# Mutations in a nanobody modelled against VP5

The nanobody covered a mixed surface on VP5, a protein from unclassified Microviridae: strands and loops beside a helical stretch bearing both hydrophobic and acidic side chains. Nothing here rests on binding measurements; every structure and outcome was predicted.

Target sequence: MTLEIYAIKDELAGTFGNLMIMNPKVVQRTFKWLTAETEKADCDDKRIYKMGIYDNETGQIQSQTPELVYNMEQEKKAMEEK

Starting nanobody: QVQLQESGGGLVQSGGSLRLSCAASRNISGFYIMGWYRQAPGNQRELVASIDDNGSIKYVDSVKGRFTISRDIAENTVYLQMNSLNPEDTAVYYCKGIEVGIDPGPAYWGKGTQVTVSS

Residues are numbered sequentially along each chain, without an antibody numbering scheme. Each design was made from, and compared with, the best so far, called the baseline. All mutations were in the binder.

## F31K

F31, in CDR1, only grazed target N18. With lysine there, the design ranked far worse. It could not be placed reliably on the target. So light a contact did not explain this, though the ring may have supported the loop's fold.

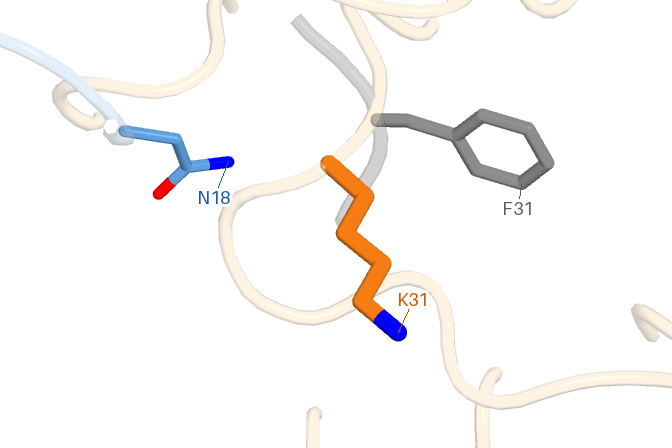
F31K, laid onto the earlier pose near target N18, with the old side chain gray, the new one orange and target residues blue. Each close-up shows one of several predicted models, with close polar atoms joined by dashes; a bond that most other predictions lack is treated as absent in the text.

## D53S

In CDR2, D53 lay against target G17 and N18 and hydrogen-bonded to the N18 backbone. Serine left the ranking about the same. It kept that bond and the contact with N18, suggesting that the negative charge was dispensable.

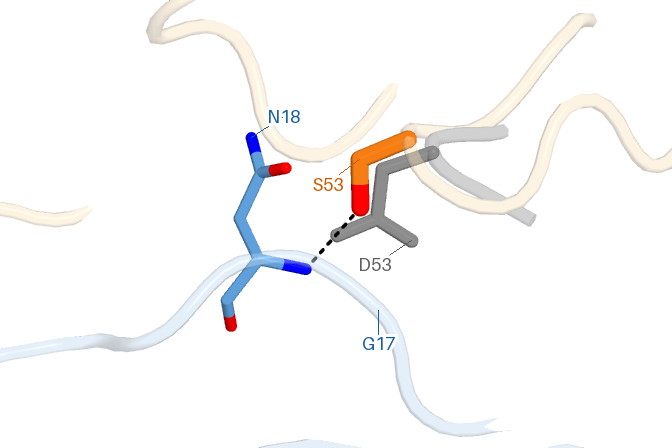
D53S beside target G17 and N18.

## K58H

K58, also in CDR2, hydrogen-bonded to the backbone of target A41. Histidine brought no clear predicted gain or loss. It preserved the bond, rested against A41 and bonded to target D42, so either polar side chain seemed adequate.

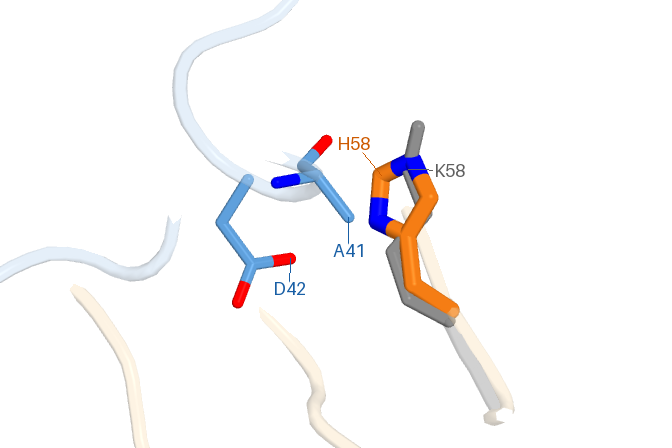
K58H with target A41 and D42.

## D52F

D52 in CDR2 formed a salt bridge with target K46 but sat near the like charge of target D10. The phenylalanine design ranked better and became the baseline. The ring lay against target D42 and K46, and binder S56 gained a hydrogen bond to D10, although some CDR3 contacts lapsed. Relief of repulsion and new packing probably outweighed the lost salt bridge.

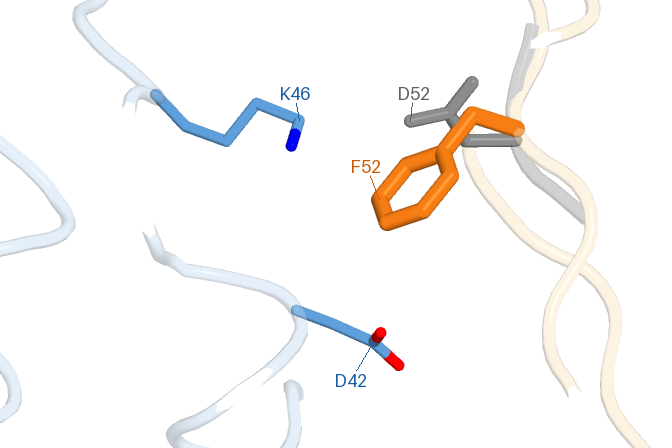
D52F with target D42 and K46.

## K96R

K96 in CDR3 made a salt bridge with target E37 and a hydrogen bond to its backbone. The modelled interface was essentially unchanged with arginine. Both interactions persisted, as expected of another long, positive side chain.

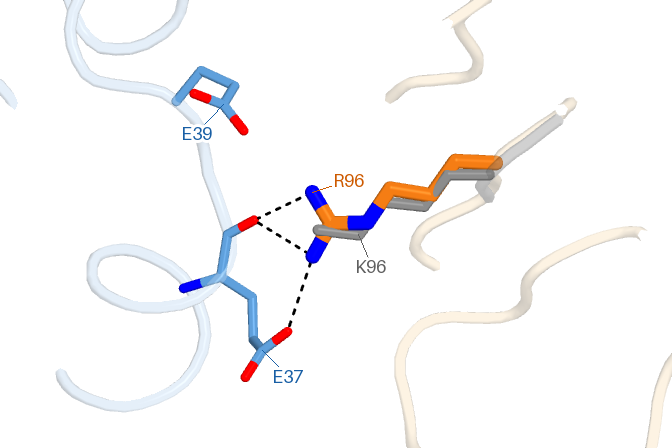
K96R near target E37 and E39.

## D103N

In this baseline, D103 of CDR3 only brushed target N23, V26 and T30. Asparagine ranked about level with it. The amide made no lasting contact, which implied that the aspartate had contributed little.

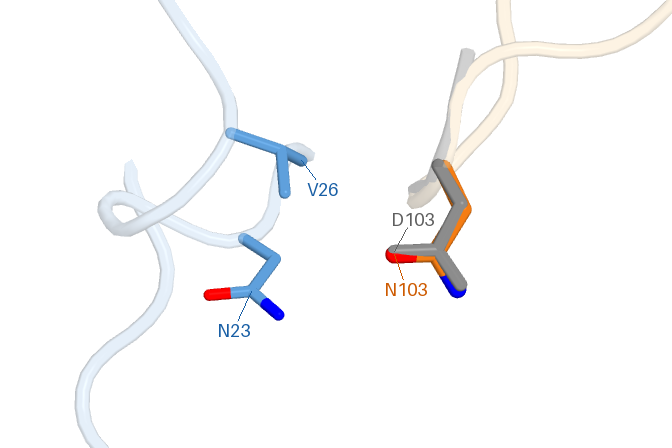
D103N near target N23 and V26.

## I98P

I98 in CDR3 rested against target W33 and E37. Proline caused a large predicted loss. No dependable binding arrangement emerged. Proline lacks a backbone NH and isoleucine's reach, so it may have both distorted the loop and removed packing against the helix.

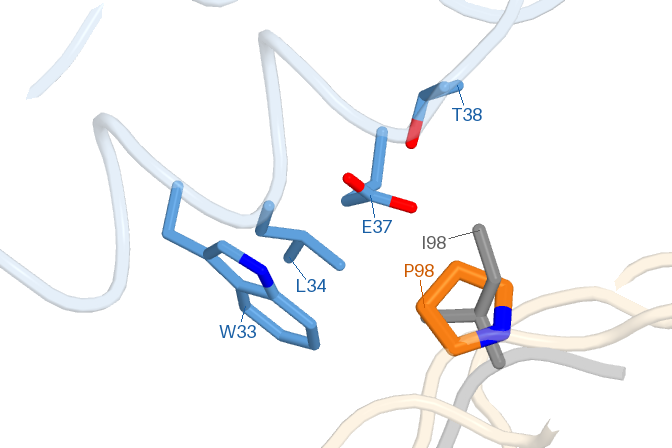
I98P with target W33, L34, E37 and T38.

## P104G

P104 in CDR3 sat against target V26 and T30. With glycine, the modelled interface improved, and the mutation joined D52F in the baseline. Glycine hardly reached those residues, but binder V100 regained contact with target M22, binder D103 bonded again to target N23, and binder A107 met target E37. A freer backbone probably let the loop settle more favorably.

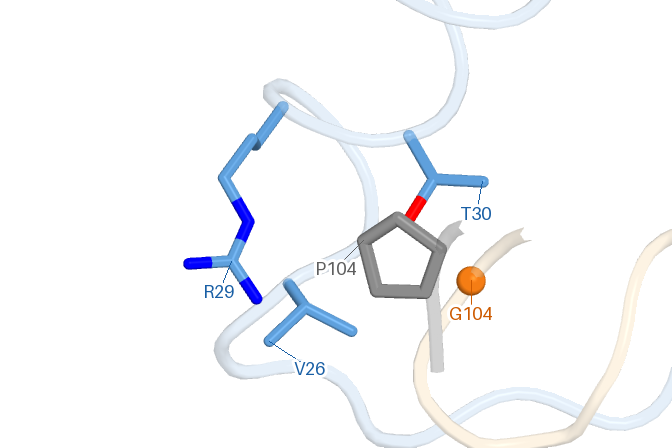
P104G near target V26, R29 and T30.

## G104H

The new G104 lay at the fringe of target V26 and T30. Histidine in its place ranked far lower. It only skimmed T30, and the contacts of binder V100 with target M22 and binder A107 with target E37 disappeared. Of the residues tried here, glycine fared best, perhaps because the loop needed both room and flexibility.

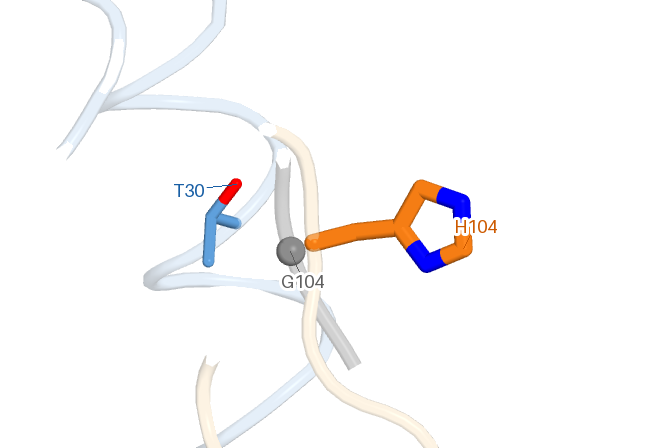
G104H beside target T30.

## E99Q

E99 in CDR3 had only marginal contact with target W33. Glutamine made no appreciable difference to the ranking. It remained just as peripheral, so the charge appeared unimportant.

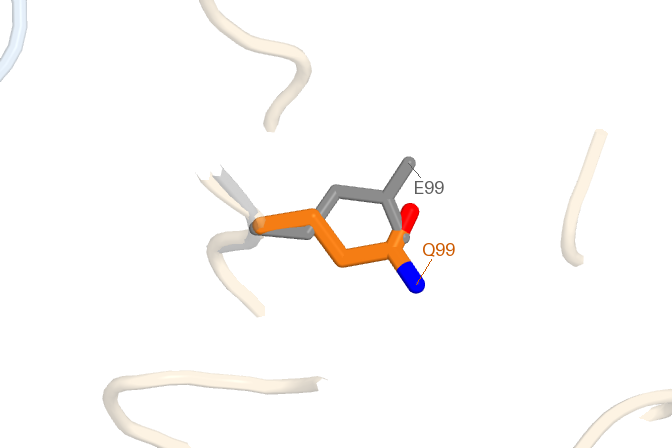
E99Q, with no target residue close enough to be drawn.

## G101L

G101 in CDR3 made glancing contact with target I21 and M22. The leucine design ranked much like the baseline. Despite its size, leucine engaged them no further, probably because it pointed away.

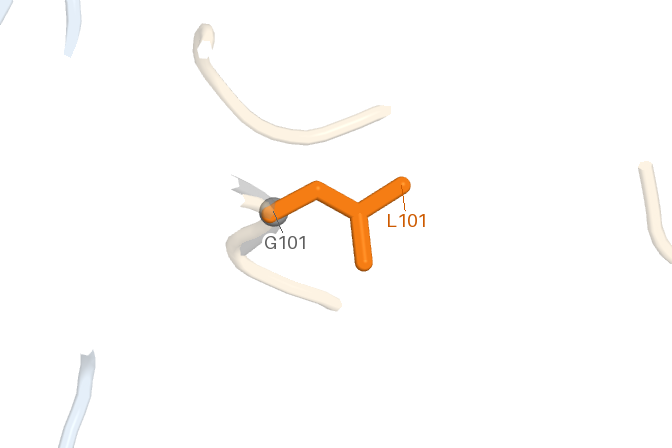
G101L, with no target residue near enough to show.

## N54P

N54 in CDR2 hydrogen-bonded to target T15. On substitution with proline, the modelled interface deteriorated sharply. The ring lay against target I8, D10, F16 and G17, but the bond was gone, and binder Y32, I33 and D53 lost their packing with target L34, D42 and N18, respectively. Proline apparently rearranged CDR1 and CDR2 at a cost that the new contacts did not repay.

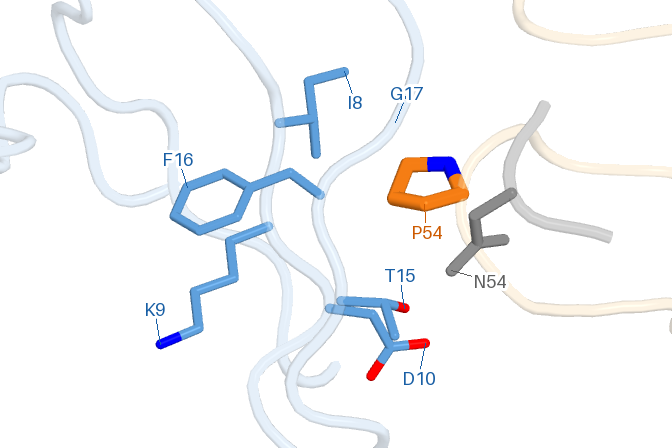
N54P with target I8, K9, D10, T15, F16 and G17.

## P106S

P106 in CDR3 grazed target W33. Serine produced a large predicted gain and was carried forward with D52F and P104G. It touched W33 just as lightly, but neighboring binder A107 now lay against that tryptophan. Releasing the proline's backbone constraint may have allowed this closer fit.

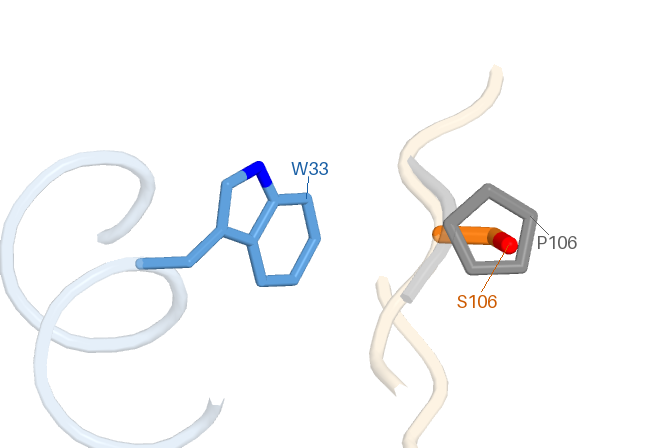
P106S beside target W33.

## G105K

G105 in CDR3 lightly touched target T30 and W33. The lysine design ranked much worse. Lysine made fuller contact with both, so the contacts alone did not account for the loss. The loop may have needed a backbone shape that favors glycine.

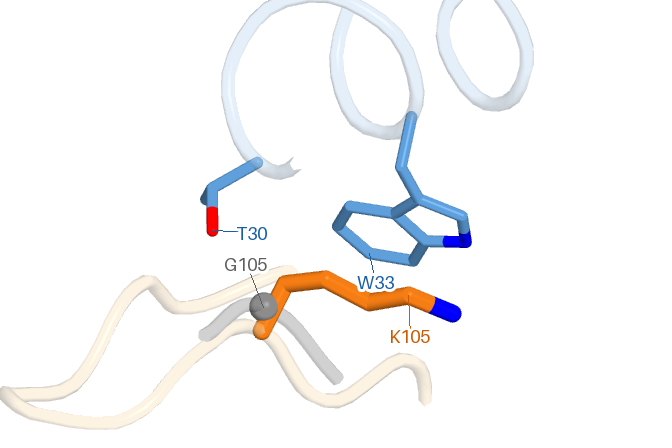
G105K with target T30 and W33.

## G30D

G30 in CDR1 was at the edge of target N18. With aspartate, the ranking held steady. The contact stayed faint, suggesting an exposed position with space for a charge.

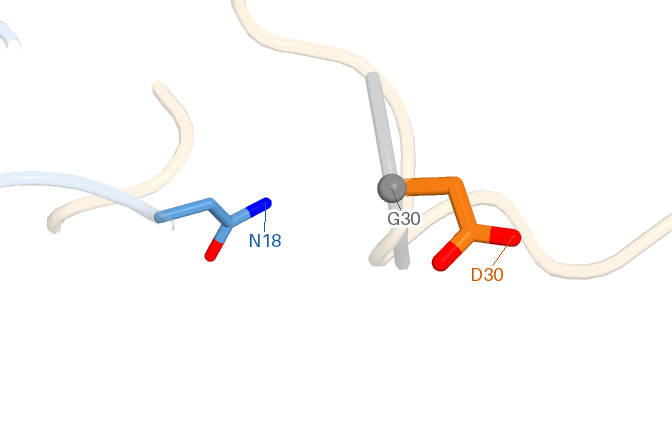
G30D near target N18.

## S106A

S106 made only slight contact with target W33. Alanine ranked about equally. Its contact was similarly slight, so the earlier predicted gain probably came from removing proline and owed little to serine's hydroxyl.

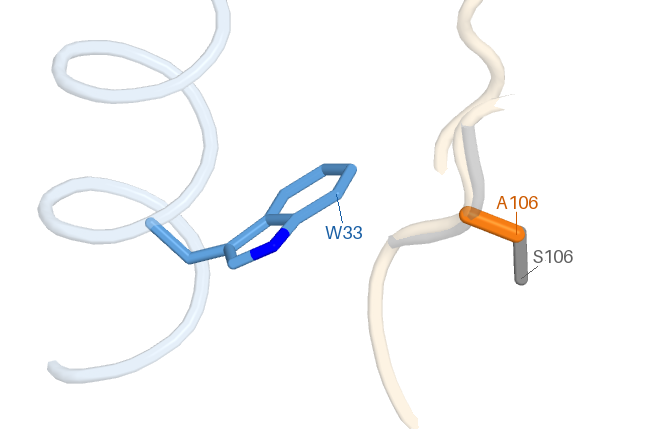
S106A beside target W33.

## D103F

D103 now hydrogen-bonded to target N23. Phenylalanine left the modelled interface neither clearly better nor worse. The ring gave up the bond and merely brushed target N23 and V26. Together with D103N, this pointed to a permissive position.

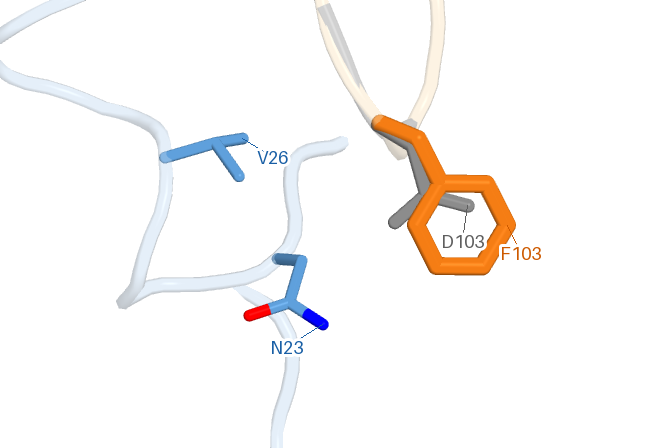
D103F near target N23 and V26.

## S50I

S50 in CDR2 hydrogen-bonded to target D42. Isoleucine led to a large predicted loss. It scarcely touched D42, binder I33 lost contact with that residue, and framework residues Y37 and L47 of the binder parted from target E39. The branched, nonpolar side chain could not bond to the carboxylate and probably pushed this patch apart.

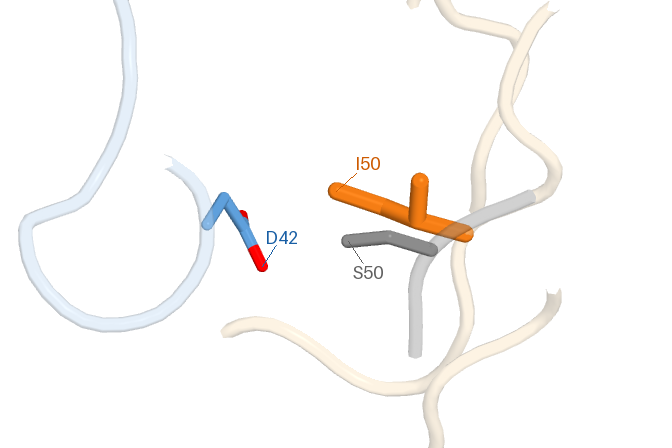
S50I beside target D42.

## The final design

The best design combined D52F, P104G and P106S. It ranked far higher than the starting nanobody, and its interface was predicted with confidence.

Final sequence: QVQLQESGGGLVQSGGSLRLSCAASRNISGFYIMGWYRQAPGNQRELVASIFDNGSIKYVDSVKGRFTISRDIAENTVYLQMNSLNPEDTAVYYCKGIEVGIDGGSAYWGKGTQVTVSS

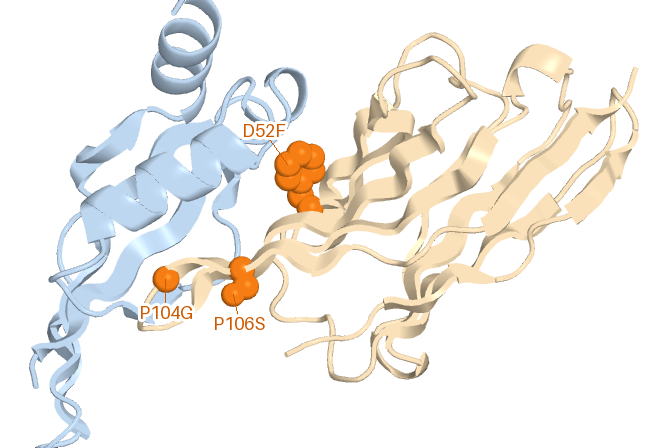
The final complex, with the target pale blue, the binder pale orange and side chains that differ from the start as orange spheres.

## What the predictions favor on VP5

Against the acidic patch, the predictions favored a small hydrogen-bonding side chain at binder position 50 for target D42, and lysine or arginine at 96 for target E37. Binder position 52, against target D42 and K46, preferred phenylalanine to an acid that sat near target D10. Polar residues suited the rest of the CDR2 contacts: aspartate or serine at 53 for target N18, asparagine at 54 for target D10 and T15, and lysine or histidine at 58 for target A41.

The hydrophobic surface was covered by binder I98 and A107 on target W33, binder V100 on target M20, M22 and L34, and binder Y32 on target I8, L34 and M72. Binder Y37 and L47 met target E39, and the backbone of binder I102 bonded to that of target N23. Of these binder residues only I98 was mutated, so the importance of the others rests on modelled contacts alone.

Beside the target helix, the predictions favored a flexible CDR3, with glycine at 104 and 105 and serine or alanine at 106. Binder positions 30, 99, 101 and 103 tolerated the changes tried. The models argued against proline at 54, 98, 104 and 106, against bulky side chains at 50, 104 and 105, and against replacing F31 with lysine, however little it touched the target.